Student: Which surface of the target does this antibody Fv cover? The target is a bacterial antibiotic biosynthesis monooxygenase.

Target sequence: MEKFALLARVEAKAGKEKEVLEFLKSALPLAEAEPDTVRWYALQLGPSTFGIFDTFETEAGRAAHLNGKIAEALMANAAELLATAPVIEQVELLAIK

Starting Fv: VH: QVQLVQSGAEVKKPGSSVKVSCKASGYTYTNQLFHWVRQAPGQGLEWIGVIIAAFGHTAYNQKFKGRATITADKSTSTAYMELSSLRSEDTAVYYCAREDLQYTDGDDAFAVWGQGTLVTVSS VL: QIQLTQSPSSLSASVGDRVTITCSASSSNNLNYWYQQKPGKAPKAWIYKTSNLASGVPSRFSGSGSGTDYTLTISSLQPEDFATYYCQQEFLIYWTFGGGTKVEIK

A model of the two together, with the target as the first chain:
Amino acid sequence: MEKFALLARVEAKAGKEKEVLEFLKSALPLAEAEPDTVRWYALQLGPSTFGIFDTFETEAGRAAHLNGKIAEALMANAAELLATAPVIEQVELLAIK
Amino acid sequence: QVQLVQSGAEVKKPGSSVKVSCKASGYTYTNQLFHWVRQAPGQGLEWIGVIIAAFGHTAYNQKFKGRATITADKSTSTAYMELSSLRSEDTAVYYCAREDLQYTDGDDAFAVWGQGTLVTVSS
Amino acid sequence: QIQLTQSPSSLSASVGDRVTITCSASSSNNLNYWYQQKPGKAPKAWIYKTSNLASGVPSRFSGSGSGTDYTLTISSLQPEDFATYYCQQEFLIYWTFGGGTKVEIK
């Protein structure tokens, strides 16, 4: 049962919205390959506002995701693609269905 | 320490295909990426493509799309690269390189390279 | 598609010289790596994530850069540093290599 999550929020630079969208969509195969990532959602919250929400059974699984290629690529590309540094919050899930 | 051992050198005629293997040893199956890179004589390194071994997801350098096919056999920890419709300019050393999907320290960030497989295409 | 331009393509320098190799990307880029390759051998990981030395790499080597421009520097060239150096960039599962820089010792 999932107990932990990450909530990442990213704001695309003007003119980079398509690139951020394509980055998030291109990351799906890596997310599927992560054994401890239970759910992974790429999100669009507005025209230039995007996010990732993903869930884990353990804190170790969450740490493994943060050390994975998706997180690495996001942080390495932030200066080119994002208006501000990504906001990443560690989450404890209070209820799930 | 992980080691990658590639199949032996091959001599091929134009128009044929070659299939190079890359066996990972020294560990059991994990979620891994296997890249293929080639180097023609006197030339630089050229990325061909990659497979995520866990479920066979592939991506290719556009130059090789339609000619290169990368596969993996999880039961033998072996990746394969097949290049079809060979030409003389495909003469090169073909390398496999393996990296972990996730890591816990700095040294695990590095791909491990096989020894290379020379493929010679001549009439 | 990202294009990487390494400069120079080759150089000749004396033992003790400071050597700088540059790598320019066609767009601001992501994860920058450097490899050392000696004749007849597979490339060896040398520098990862722009500035981190692989285990066993001498401290005379350094990497730096951001955005589109990256460098590898050898502060005091040694005879064993004769090799070709490649920059490489990674975007998710995709790799791109620079054309290489051959370093020859006078």

Tutor: It covers a mostly helical patch, with nonpolar residues such as Pro29, Leu30 and Ala33 on one stretch and the charged Lys69 and Glu72 on another. Binder residues carry a VH or VL label, and numbering is sequential along each chain. All structures and outcomes here are computed, not measured.

Student: Is VH L33I likely to strengthen binding?

Tutor: No, it probably weakens it. VH Leu33, in CDR-H1, rests against the target's Lys69. Isoleucine branches nearer the backbone and may fit less well, but the mutant's modelled placement is too uncertain to tell.

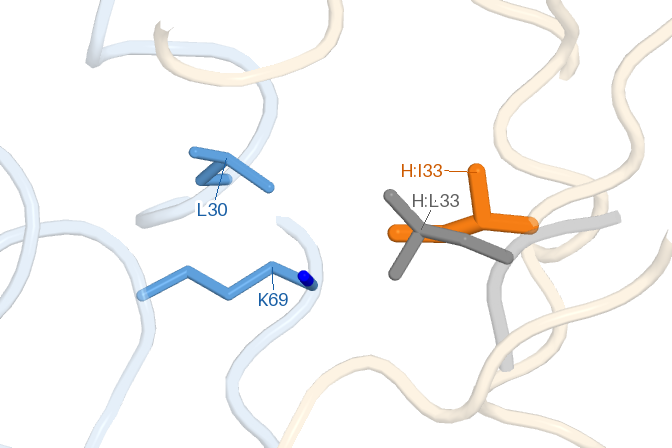
VH L33I is shown with the old side chain in gray, the new one in orange, and target Leu30 and Lys69 in blue. Each close-up shows one of several predicted models, with close polar atoms joined by dashes; the text goes by what most predictions agree on, which may be fewer bonds.

Student: Is the VH I52P mutant an improvement over the starting design?

Tutor: No, it's a predicted step backward. VH Ile52, in CDR-H2, lies against target Pro29. Proline might distort the loop, though there is no reliable picture of its contacts.

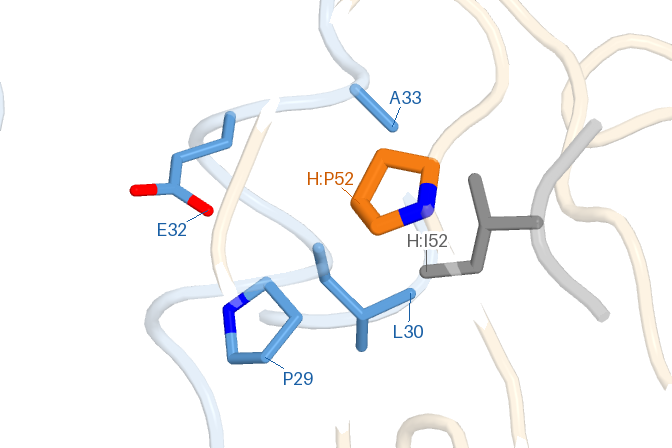
VH I52P is shown with target Pro29, Leu30, Glu32 and Ala33.

Student: Will the target be bound less tightly after VL Y33L?

Tutor: Yes, less tightly, by prediction. VL Tyr33, in CDR-L1, has no consistent contact with the target, and the leucine cannot be placed with confidence, so contacts don't explain the loss.

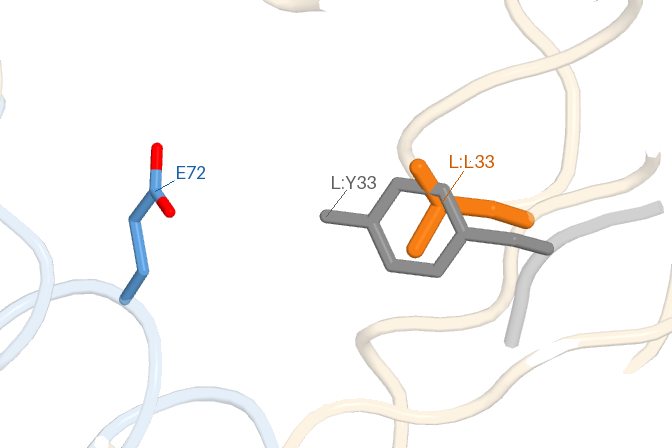
VL Y33L is shown with target Glu72.

Student: Does VH F55N strengthen or weaken the complex?

Tutor: It is predicted to strengthen it greatly, making this the best design so far. In CDR-H2, the phenylalanine leans on target Pro29, Glu32 and Ala33, whereas asparagine hydrogen-bonds to the backbone of Pro29. VH Ile52 now also reaches Leu30 and VH Ala54 meets Ala33, while VL Leu92 leaves Ala27. The smaller, polar side chain may let the loop settle closer to the helix.

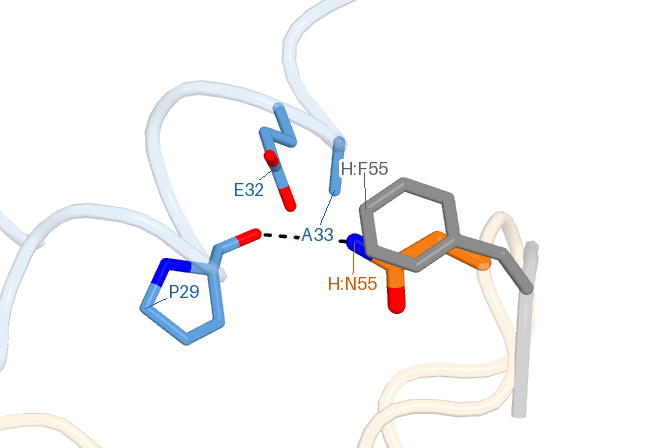
VH F55N is shown with target Pro29, Glu32 and Ala33.

Student: With that swap kept, is VH H57L likely to strengthen binding?

Tutor: No, weaker binding is expected. Both side chains touch target Pro29 from CDR-H2, but with leucine, VH Ile52 loses Leu30 and VL Phe91 loses Asn77. Histidine may hold the surrounding interface in better alignment.

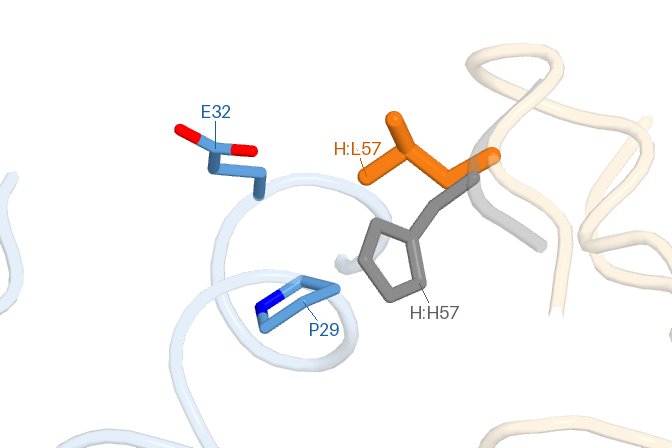
VH H57L is shown with target Pro29 and Glu32.

Student: Does the VH L33Q mutant improve on the best design so far?

Tutor: No, it's predicted to be a large step backward. Where leucine sits against target Lys69, glutamine only grazes that residue and Leu30. A polar amide is probably a poor partner for the lysine's hydrocarbon stem.

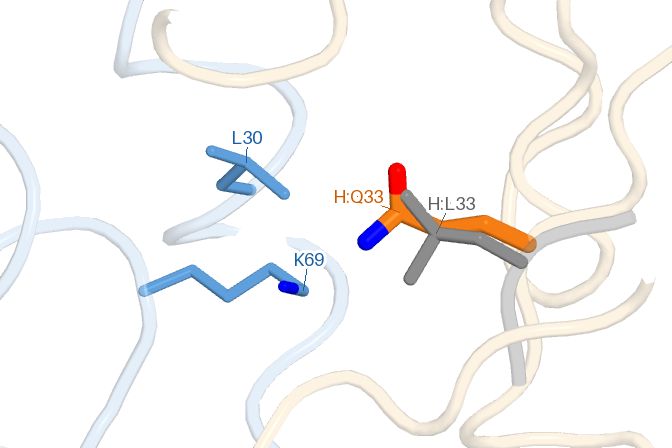
VH L33Q is shown with target Leu30 and Lys69.

Student: Will the target be bound less tightly after VH L33D?

Tutor: Yes, much less tightly in the prediction. Despite its opposite charge, aspartate makes no lasting contact with target Lys69. VH Leu101 shifts from Ala33 and Glu34 onto Lys69, and VH Gln102 also loses Glu34. Together, the swaps at VH position 33 suggest that both leucine's shape and its nonpolar character matter.

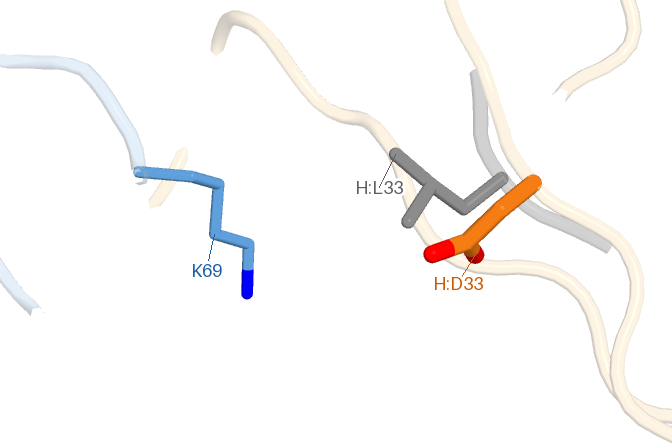
VH L33D is shown with target Lys69.

Student: Does VL L31R strengthen or weaken the complex?

Tutor: It weakens the modelled complex. This CDR-L1 leucine lies against target Glu72 and Ala76. Arginine keeps both contacts and adds a salt bridge to Glu72, but it also brings positive charge near Lys69, which may outweigh the gain.

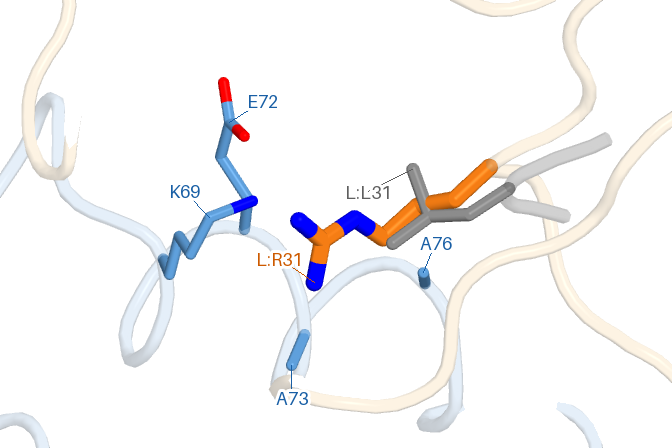
VL L31R is shown with target Lys69, Glu72, Ala73 and Ala76.

Student: Is VH Y29F likely to strengthen binding?

Tutor: Yes, that is the prediction, and it joins VH F55N in the best design so far. Neither ring at this CDR-H1 position keeps contact with the target. Elsewhere, backbone hydrogen bonds form from VH Tyr103 to target Asn67 and from VL Asn30 to Ala76, while VH Asn31 loses Pro35. Removing the hydroxyl presumably acts indirectly, perhaps through how the loops sit.

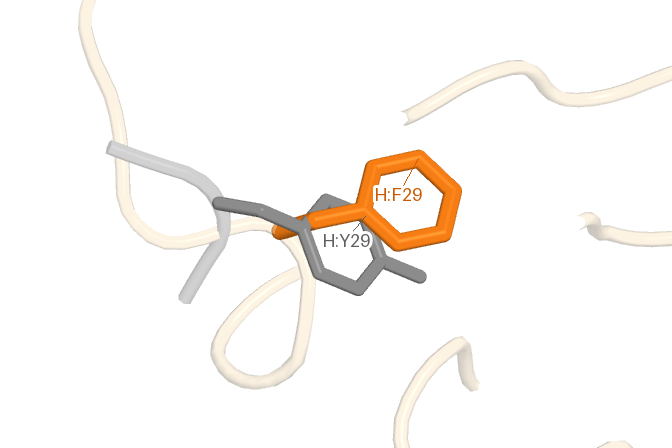
VH Y29F is shown with no target residue close enough to draw.

Student: Is the VH E99Y mutant an improvement over that design?

Tutor: No, it's a computed step backward. VH Glu99, in CDR-H3, forms a salt bridge with target Lys69. Tyrosine still touches the lysine but cannot pair with its charge, which is the likely cost. VH Leu101 also loses Glu34, and VH Gln102 loses Gly68.

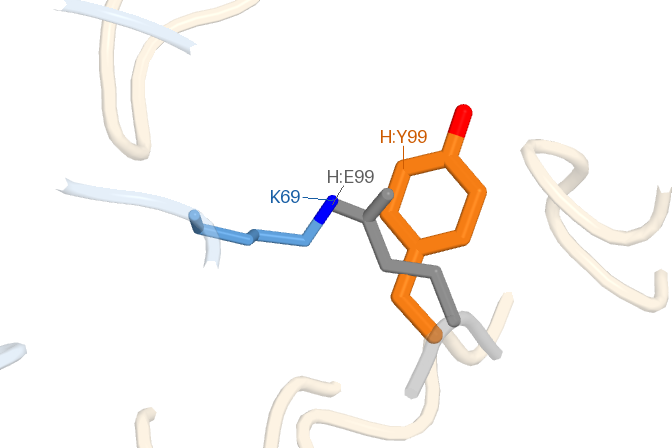
VH E99Y is shown with target Lys69.

Student: Will the target be bound less tightly after VH L101W?

Tutor: Yes, far weaker binding is predicted. The CDR-H3 leucine covers target Ala33 and Glu34. Tryptophan adds Leu30 and Pro35, and VL Leu92 regains Ala27. However, the backbone hydrogen bonds to Asn67 and Ala76 disappear, as does the contact of VH Gln102 with Gly68. The bulky ring seems to win its contacts by displacing others.

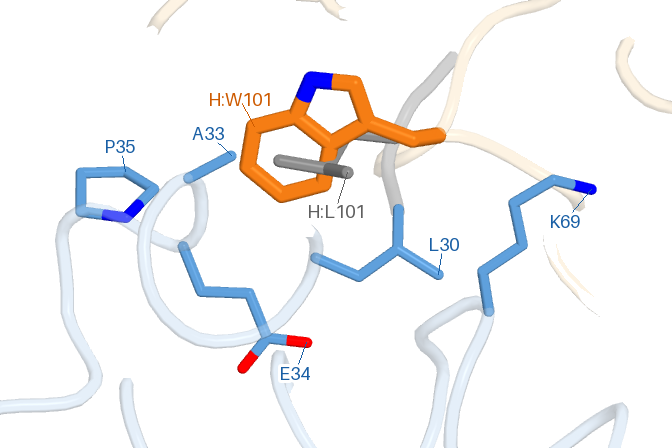
VH L101W is shown with target Leu30, Ala33, Glu34, Pro35 and Lys69.

Student: Does VH Y103N strengthen or weaken the complex?

Tutor: It is expected to do neither, so tyrosine stays. Its backbone hydrogen bond to target Asn67 gives way to a glancing touch from asparagine, and VL Asn30 loses its bond to Ala76. Next along CDR-H3, VH Thr104 picks up Gly68 and Lys69, which may compensate.

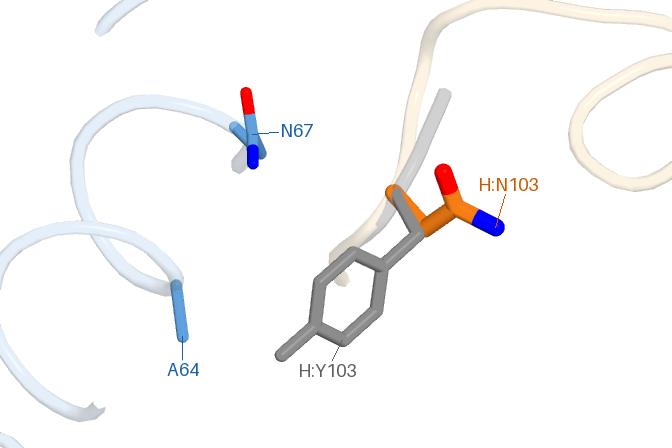
VH Y103N is shown with target Ala64 and Asn67.

Student: Is VH D100P likely to strengthen binding?

Tutor: Yes, stronger binding is predicted, and the swap is carried forward. Aspartate and proline alike only brush target Lys69, but VH Leu101 gains Leu30, while VL Asn30 stops packing against Ala76. Proline restricts the backbone and may hold CDR-H3 in a suitable shape.

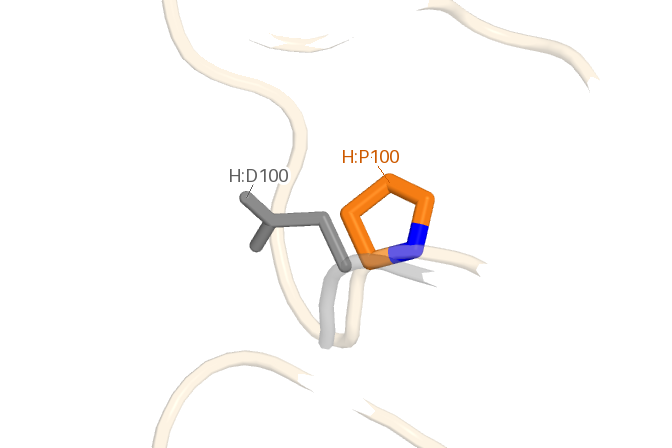
VH D100P is shown with no target residue near enough to include.

Student: Is the VH I52N mutant an improvement over the best design so far?

Tutor: No, it's a large predicted setback. Isoleucine nestles against target Pro29 and Leu30, whereas asparagine only skims Pro29 and Ala33. VH Ala54 loses Ala33, VH Tyr103 trades its Glu72 contacts for a hydrogen bond to Lys69, and VL Asn30 returns to pack against Ala76. As with proline, the loss may reflect a need for a substantial nonpolar side chain here.

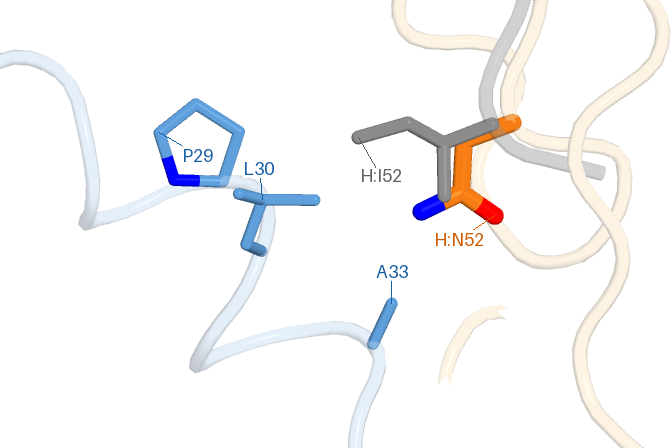
VH I52N is shown with target Pro29, Leu30 and Ala33.

Student: Will the target be bound less tightly after VH Q102N?

Tutor: Yes, less tightly, as modelled. The CDR-H3 glutamine meets target Glu34, Ala64 and Gly68 and hydrogen-bonds to the backbone of Ala64. Asparagine, one carbon shorter, apparently lacks the reach and just grazes Ala64 and Asn67. VH Leu101 also loses Leu30, Glu34 and its backbone bond to Lys69, although VL Asn30 gains packing against Ala76.

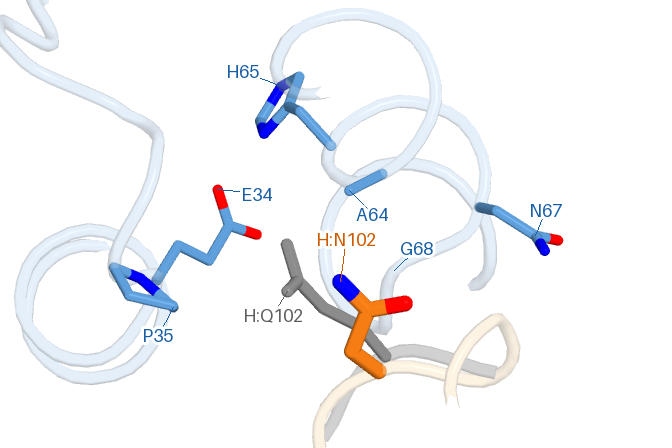
VH Q102N is shown with target Glu34, Pro35, Ala64, His65, Asn67 and Gly68.

Student: Which design comes out best overall?

Tutor: The one carrying VH Y29F, F55N and D100P. It is predicted to bind far better than the start, with a confidently modelled interface.

Its sequence: VH: QVQLVQSGAEVKKPGSSVKVSCKASGYTFTNQLFHWVRQAPGQGLEWIGVIIAANGHTAYNQKFKGRATITADKSTSTAYMELSSLRSEDTAVYYCAREPLQYTDGDDAFAVWGQGTLVTVSS VL: QIQLTQSPSSLSASVGDRVTITCSASSSNNLNYWYQQKPGKAPKAWIYKTSNLASGVPSRFSGSGSGTDYTLTISSLQPEDFATYYCQQEFLIYWTFGGGTKVEIK

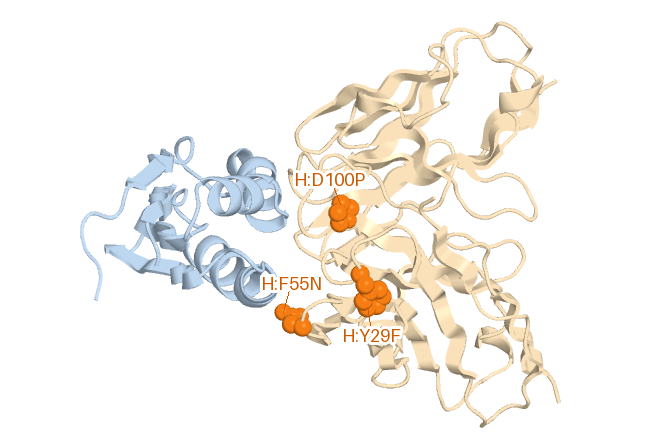
The final complex is shown with the target in pale blue, the binder in pale orange, and side chains that differ from the start as orange spheres.

Student: What does this target want from a binder?

Tutor: Along the target's Pro29 to Ala33, the predictions favor nonpolar VH Ile52, a small hydrogen-bonding side chain like VH Asn55, and VH His57 over leucine. Around target Lys69, they favor leucine at VH 33 and an acid at VH 99, with VL Glu90 supplying another salt bridge. CDR-H3 fares best with rigid VH Pro100, medium-sized VH Leu101 and the long amide of VH Gln102, while VH Phe29 seems to help from outside the interface. Nonpolar VL Leu31, Phe91, Leu92 and Ile93 extend the modelled contact, and VL Lys49 pairs with target Glu72, though of these only VL Leu31 is varied here.

The predictions disfavor polar or reshaped replacements at VH 33 and 52, a bulky ring at VH 101, a shorter amide at VH 102, leucine in place of VL Tyr33, and added positive charge beside the target's Lys69.